Editing a nanobody against a Ruminococcus leucine-rich repeat protein

The target was a leucine-rich repeat protein from Ruminococcus bicirculans, possibly a single domain of it: MNSIFLYVEKNGEITITGLKEGVSDTSIVIPETIDGMPVVEIGPKAFEFSTITDIKIGKNIKKIGEKAFYMCNKLRSVTWSHKCDVIPVGCFFG

The starting binder was this nanobody: QVQLQESGGGLVQAGGSLRLSCAASGSIEPIKFMGWYRQAPGKQREFVAISLGEIIIIAGSVKGRFTISRDNAKNTVYLQMNSLEPEDTAVYYCNVRHGGVQYWGQGTQVTVSA

Predicted starting complex, target first:
Amino acid sequence: MNSIFLYVEKNGEITITGLKEGVSDTSIVIPETIDGMPVVEIGPKAFEFSTITDIKIGKNIKKIGEKAFYMCNKLRSVTWSHKCDVIPVGCFFG
Amino acid sequence: QVQLQESGGGLVQAGGSLRLSCAASGSIEPIKFMGWYRQAPGKQREFVAISLGEIIIIAGSVKGRFTISRDNAKNTVYLQMNSLEPEDTAVYYCNVRHGGVQYWGQGTQVTVSA
């Protein structure tokens, strides 16, 4: 299930760093865990220039990095978890 | 200077629907960020939905039941709330961000009875 994401582990927590090469999926679900560890961050530029149209942000996400969705020209729908009541709008410019 | 006028709250039975409106005035320029937050008694304020240009951002807990839309000619954002549950009971606040400034409505009570 986690085969489409590039990620790093930091202190038992996962940061998504992007999509694997060749991934054509346009509707993306950020998982709650990878390898039993919580996915807590979408890293800087993680989906920069992506063709995604829809993304669901997992419940454990605490931080979305700068320009994470920069130039996502087809993105129209973001489903947001309850972990953060401040939406960082700068990550969606482009 | 942006001024907000909210309407549409009230009391409704579970399963029912309400539509909230928030009209923003006082800006010549289009307002890109318009949305809704809510705060239930004893809880932290939480995000509900935002219209950000052509992007819709929505809380997972209300996806499929609530729909945000806007009328750019009127600088007005709407929240259509369907299939309401008692857990949706809260004060709903319009939030507009424009020119580096956040503006908040006074809040509209939504009460959903079992």

Residues are numbered sequentially along each chain, not by an antibody scheme. The site lay near the target's C-terminus, around a strand running from Ser77 to Trp80, its flanking loops, and the helical Val89 and Phe92. The nanobody's CDR2 paired with that strand through backbone hydrogen bonds. Every structure here was computed, and every verdict on binding comes from a prediction about the interface, not a measurement. Each candidate was made from, and compared with, the best design so far, called the working design.

The first candidate put leucine in place of Ile57 and tyrosine in place of Ile58, both in CDR2. Ile57 had rested against the target's Val78, Trp80 and Phe92, while the backbone of Ile58 hydrogen-bonded to Val78 and Trp80. As I read the prediction, this was a large loss for binding. No reliable placement emerged, so neither edit could be singled out, and the starting design stayed.

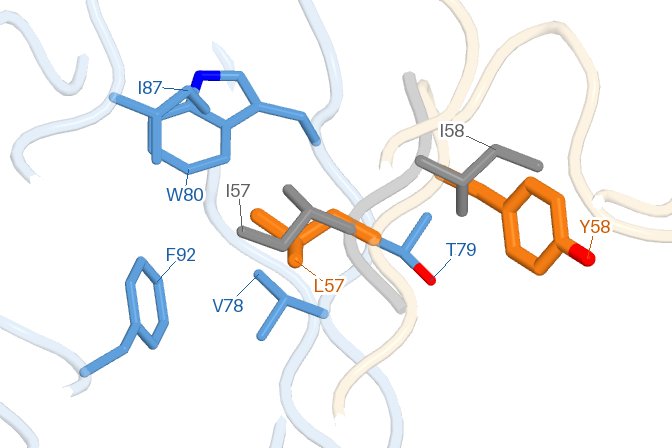
Leucine in place of Ile57 and tyrosine in place of Ile58 near target Val78, Trp80 and Phe92, with old side chains gray, new ones orange and target residues blue. Only one of the repeated predictions is pictured each time, with dashes for its possible hydrogen bonds; the discussion ignores those that don't recur across predictions.

Next came threonine in place of Glu54 in CDR2 and glutamine in place of Arg97 in CDR3. Glu54 had formed a salt bridge with the target's Arg76, and Arg97 had grazed target Ile87. With these edits, contact with the target was expected to persist about unchanged, and neither was kept. Thr54 only brushed Arg76 and Gln97 only brushed Val89, while the binder's Tyr37 gained contacts with target Asp85 and Ile87. The salt bridge may have been dispensable, or its loss offset.

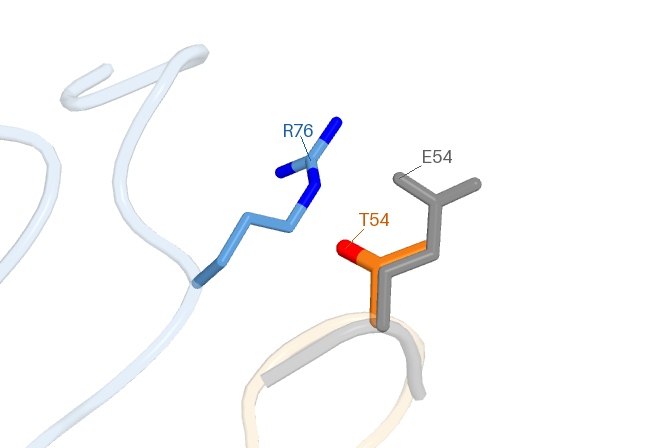
Threonine in place of Glu54, beside target Arg76.

Another candidate had tyrosine in place of Phe33, a CDR1 residue lying against target Val89, and glutamine in place of Glu54, the partner of target Arg76. The modelled interface was plausibly more stable, and this became the working design. Tyr33 still met Val89, and Gln54 lay along Arg76 without the salt bridge. These contacts did not explain the gain or show which edit supplied it.

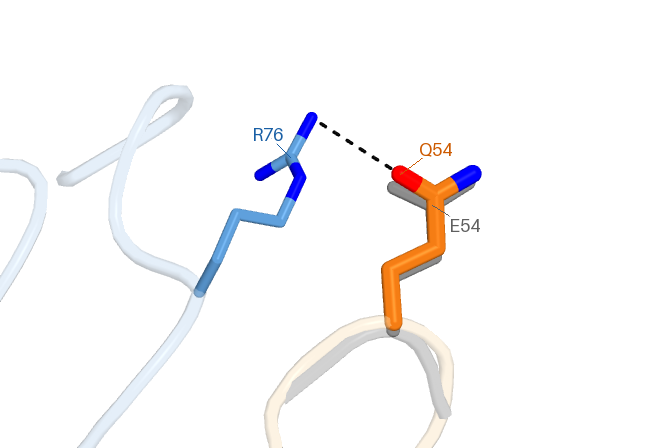
Glutamine in place of Glu54, beside target Arg76.

Glutamate then went in place of Lys32, a CDR1 residue with no consistent target contact. To my eye, this was a predicted gain for binding, and it was carried forward. Glu32 also stayed clear of the target, though the binder's Ile57 now reached target Ile87. Any benefit of reversing the charge was presumably indirect.

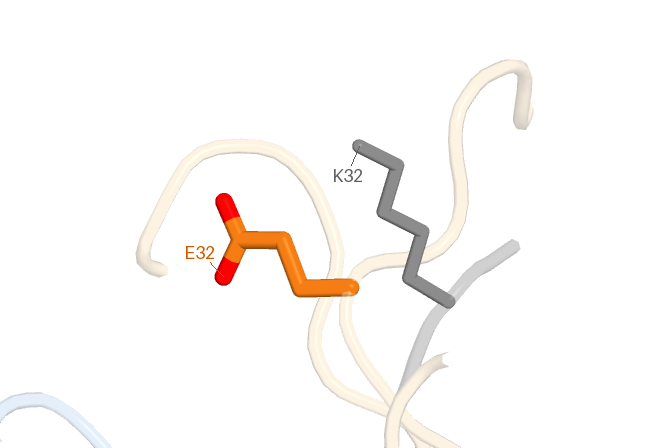
Glutamate in place of Lys32, with no target residue close enough to draw.

Proline was tried in place of Ile56, whose backbone hydrogen-bonded to the target's Arg76 and Val78. With this edit, contact was predicted to weaken sharply, and it was dropped. The model found no dependable pose. Proline lacks an amide hydrogen and restricts the backbone, so it probably broke the strand pairing.

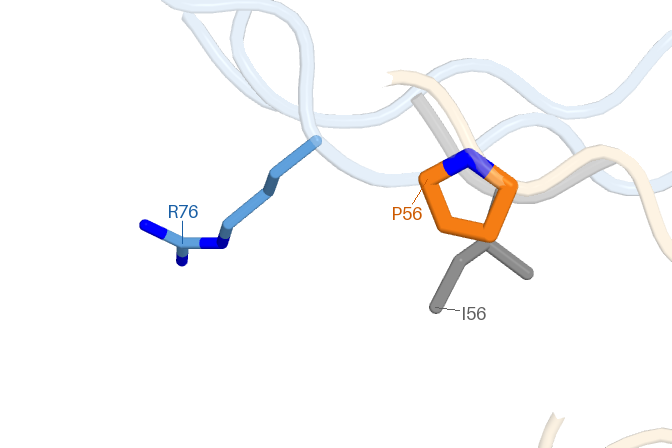
Proline in place of Ile56, near target Arg76.

The next candidate combined leucine in place of Ile55, leucine in place of Ile57 and tyrosine in place of Ala59, all in CDR2. On the target, Ile55 had touched Leu75 and Phe92, Ile57 had touched Val78, Ile87 and Phe92, and Ala59 had skimmed Trp80. The computed interface was plausibly more stable, and all three edits joined the working design.

Leu55 added target Arg76 and Ser77, Leu57 traded Ile87 for Trp80 and Val89, and Tyr59 reached His82 and Lys83. Elsewhere, the binder's Tyr33 gained target Phe93 and its Gln44 gained Asp85, while its Tyr37, Phe47 and Ile50 each gave up some packing. Fuller coverage by CDR2 may have helped, though no edit was isolated. Leucine at 57 was evidently acceptable here, casting suspicion on the first candidate's Tyr58.

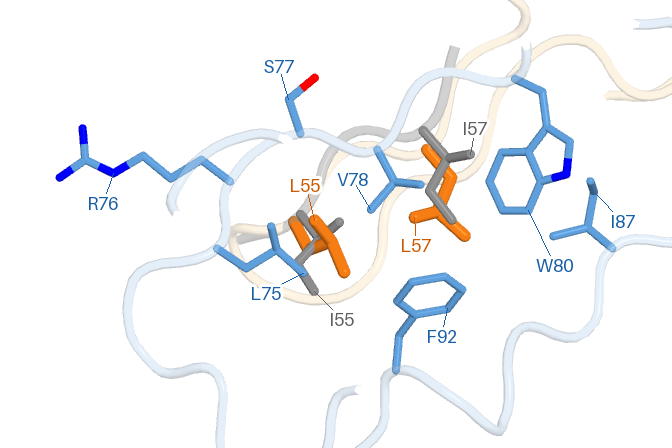
Leucines in place of Ile55 and Ile57, among target Leu75, Val78, Trp80 and Phe92.

Tyrosine in place of Ile58 was then tested alone. Besides its backbone bonds, Ile58 now leaned on target Thr79. I read the result as a large predicted loss for binding, and isoleucine stayed. Tyr58 preserved the backbone bonds but lost Thr79. The binder's Phe47 shifted from target Cys84 to Trp80, and its Tyr33 left Phe93. A compact, beta-branched side chain probably suited this strand position better than a long ring.

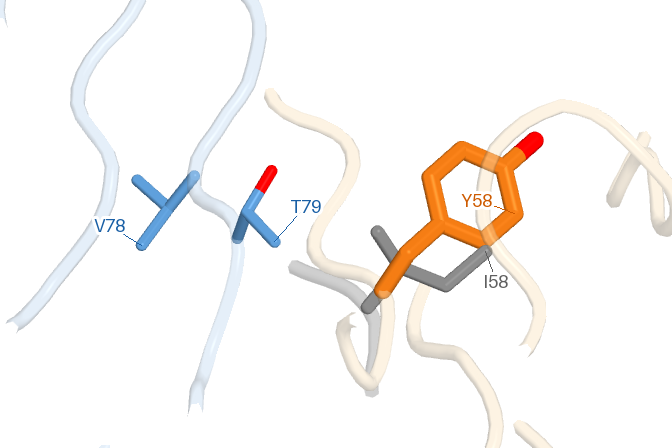
Tyrosine in place of Ile58, beside target Val78 and Thr79.

Arginine went in place of Val101, a CDR3 residue that made no lasting contact with the target. After this edit, contact was expected to remain much the same, and the working design stood. Arg101 found no partner either, as might be expected away from the interface.

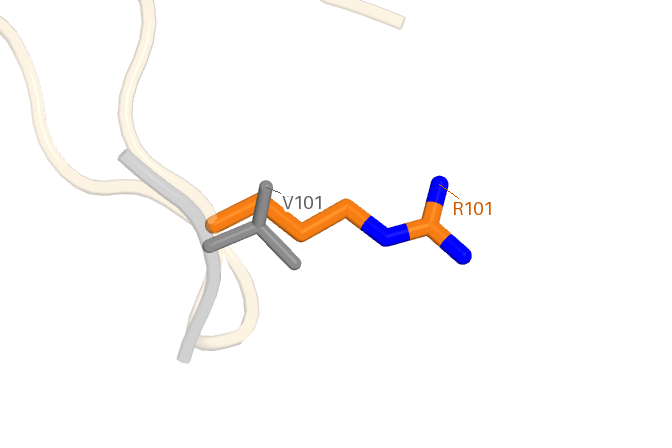
Arginine in place of Val101, with no target residue close enough to draw.

Phenylalanine was tried in place of Leu55, which nestled among the target's Leu75, Arg76, Ser77 and Phe92. The modelled interface was plausibly far less stable, and the edit was discarded. Phe55 exchanged Ser77 for Val78, while the binder's Leu52 lost target Phe92 and its Leu57 lost Trp80 and Val89. The larger ring seemed to push its neighbours out of position.

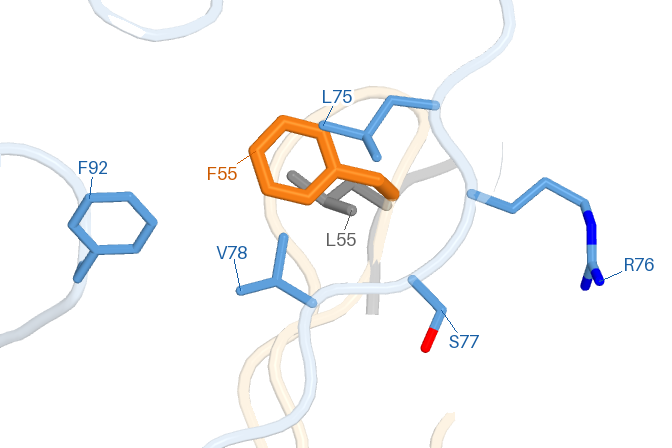
Phenylalanine in place of Leu55, among target Leu75, Arg76, Val78 and Phe92.

Glutamate followed in place of Leu55, at that same spot between target Leu75 and Phe92. As I see it, this was a severe predicted loss for binding, so leucine remained. No trustworthy complex was obtained. Burying a charge among hydrophobic side chains was probably too costly, even with target Arg76 nearby.

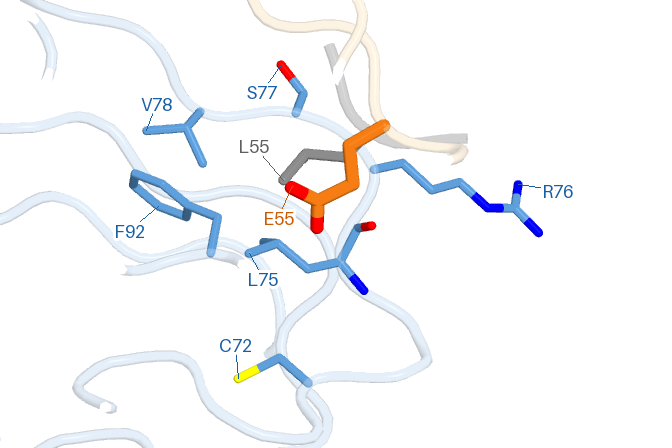
Glutamate in place of Leu55, laid onto the earlier design's pose near target Leu75, Arg76 and Phe92.

Another candidate put arginine in place of Tyr33, alanine in place of Leu52 and arginine in place of Leu55. On the target, Tyr33 had covered Val89 and Phe93, Leu52 had covered Phe92 and Phe93, and Leu55 had filled the space by Leu75 and Phe92. With these edits, contact was predicted to weaken greatly, and none was kept. The binder could not be placed with confidence. Adding charge and removing bulk over a hydrophobic patch was a likely cause, though the blame could not be divided.

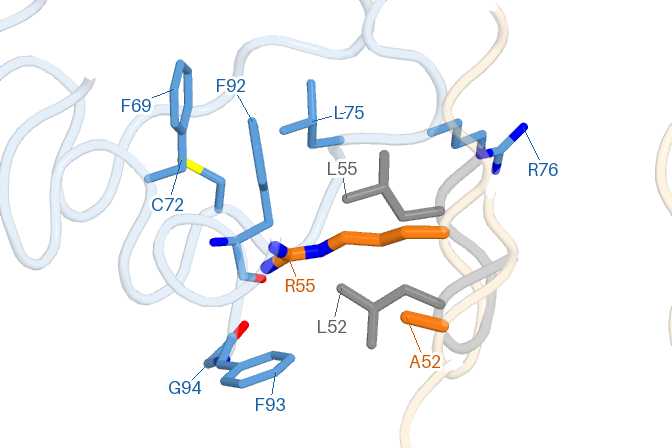
Arginine in place of Leu55 and alanine in place of Leu52, laid onto the earlier design's pose near target Leu75, Phe92 and Phe93.

Leucine then went in place of Ile50, a CDR2 residue in faint contact with target Val89. The computed interface was plausibly less stable, and the edit was left behind. Leu50 settled against target Ile87, but the binder's Leu57 lost Val78 and Val89. Moving a side-chain branch apparently bought a new contact at a neighbour's expense.

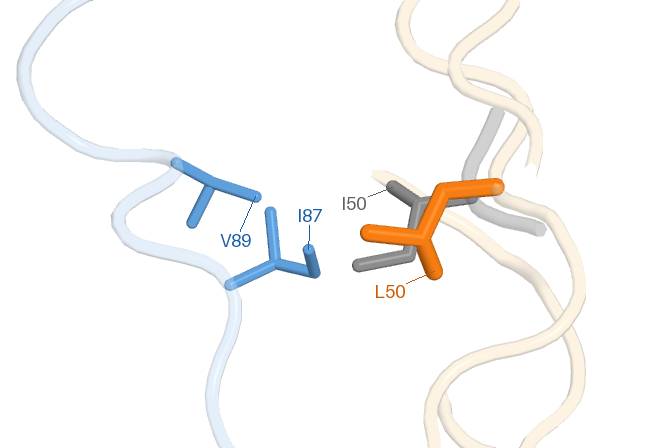
Leucine in place of Ile50, near target Ile87 and Val89.

Next were tryptophan in place of Tyr33, asparagine in place of Ile58 and isoleucine in place of Tyr59. The old side chains had met the target at Val89 and Phe93, at Thr79, and at His82 and Lys83, respectively. In my reading, this was a large predicted loss for binding, and the working design held. Trp33 lost Phe93, Asn58 lost Thr79 and Ile59 lost His82, and the binder's Leu52 and Leu57 also shed contacts. The backbone bonds at 58 survived, suggesting that pairing alone was insufficient.

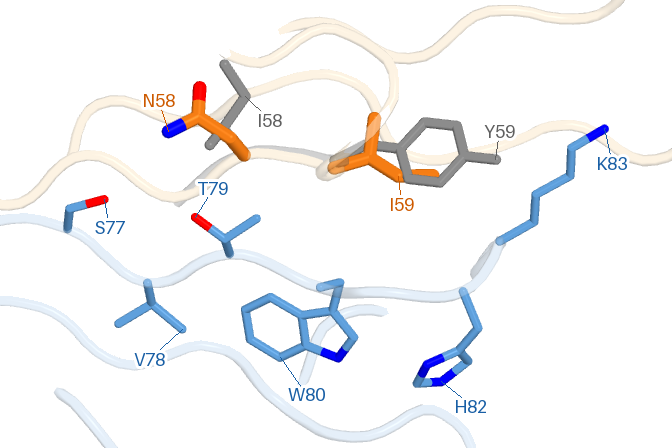
Asparagine in place of Ile58 and isoleucine in place of Tyr59, near target Thr79, Trp80, His82 and Lys83.

Tyrosine was tried in place of Arg97, which by now rested on target Phe93. With this edit, contact was expected to weaken markedly, and arginine was retained. Tyr97 touched both Val89 and Phe93, but the binder's Tyr33 lost target Phe93, its Leu52 lost Phe92 and its Leu57 lost Val78. The added ring may have crowded an already occupied patch.

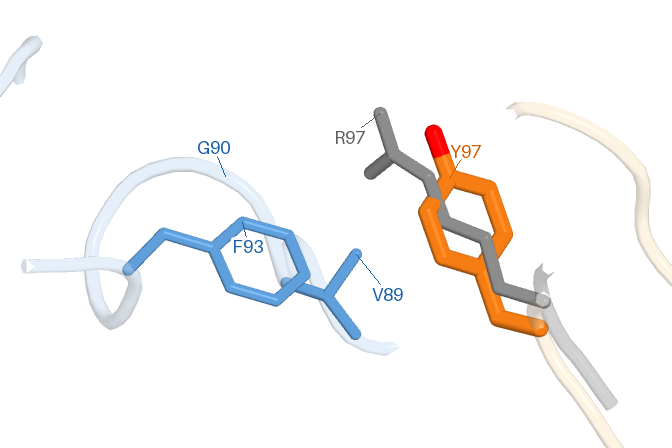
Tyrosine in place of Arg97, near target Val89 and Phe93.

Glutamate went in place of Gln102, a CDR3 residue without a regular target contact. The modelled interface was plausibly more stable, and this became the working design. Glu102 stayed off the target too, while the binder's Tyr37 gained target Val86 and its Arg97 left Phe93. These shifts offered no clear explanation.

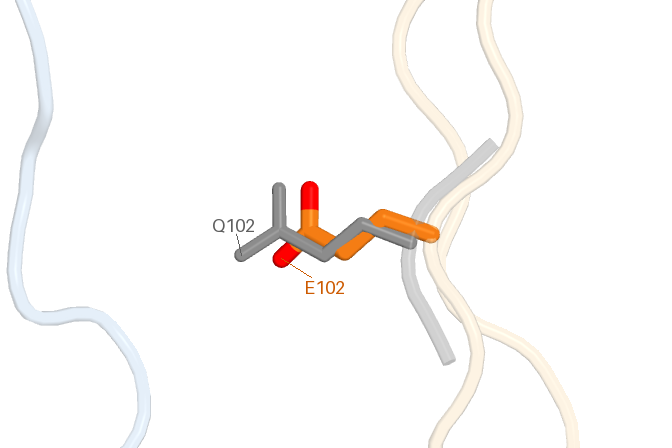
Glutamate in place of Gln102, with no target residue close enough to draw.

A further candidate had leucine in place of Tyr33, which lay on target Val89 and Phe93, and phenylalanine in place of Ile58, which lay on target Thr79. I took this as a large predicted loss for binding, and neither edit was adopted. Leu33 lost Phe93 and Phe58 lost Thr79, while the binder's Tyr37 and Arg45 let go of the target loop from Asp85 to Ile87. The result echoed that of Tyr58, although Leu33 may have contributed.

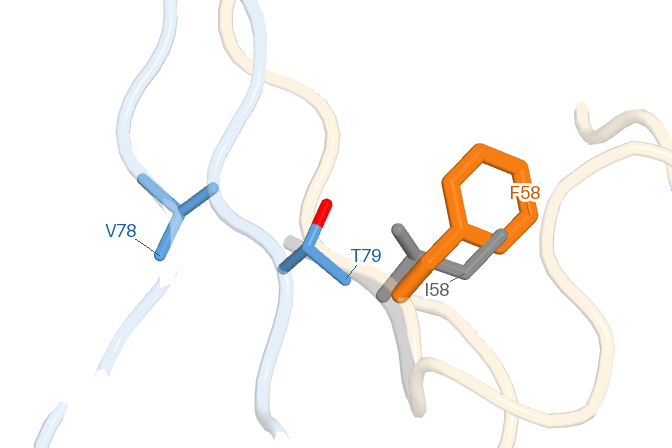
Phenylalanine in place of Ile58, beside target Val78 and Thr79.

The best design carried Glu32, Tyr33, Gln54, Leu55, Leu57, Tyr59 and Glu102. It was predicted to bind far better than the start, with a confidently modelled interface: QVQLQESGGGLVQAGGSLRLSCAASGSIEPIEYMGWYRQAPGKQREFVAISLGQLILIYGSVKGRFTISRDNAKNTVYLQMNSLEPEDTAVYYCNVRHGGVEYWGQGTQVTVSA

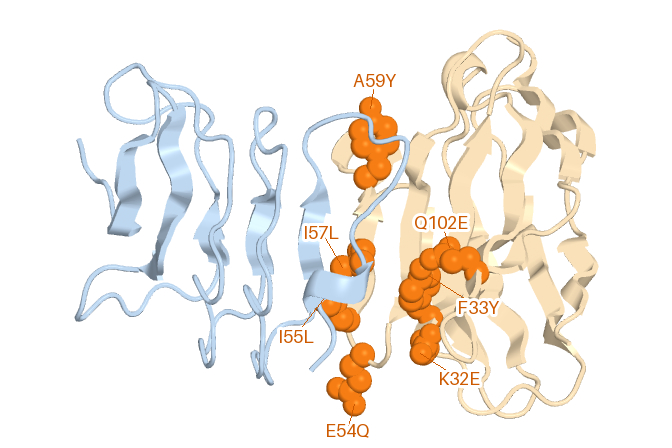
The final complex, with the target pale blue, the binder pale orange and side chains that differ from the start as orange spheres.

The predictions favored a binder that paired its backbone at 56, 58 and 60 with the target's Arg76, Val78 and Trp80, with isoleucine at 58 resting on Thr79. Over the target's hydrophobic patch of Leu75, Val78, Ile87, Val89, Phe92 and Phe93, they favored medium aliphatic side chains, namely Ile50, Leu52, Leu55 and Leu57, alongside Tyr33. The best design also set Tyr59 against target His82 and Lys83, and neutral Gln54 against Arg76. Its unedited framework residues Tyr37, Arg45, Glu46 and Phe47 held the target loop from Lys83 to Ile87, and its Lys63 bonded to Thr79.

Glutamates at 32 and 102 were favored too, for reasons the contacts left open. The predictions argued against proline in the paired strand, charge at 55, rings at 55, 58 or 97, and leucine at 50. A new contact was generally not worth having when it cost the neighbouring residues theirs.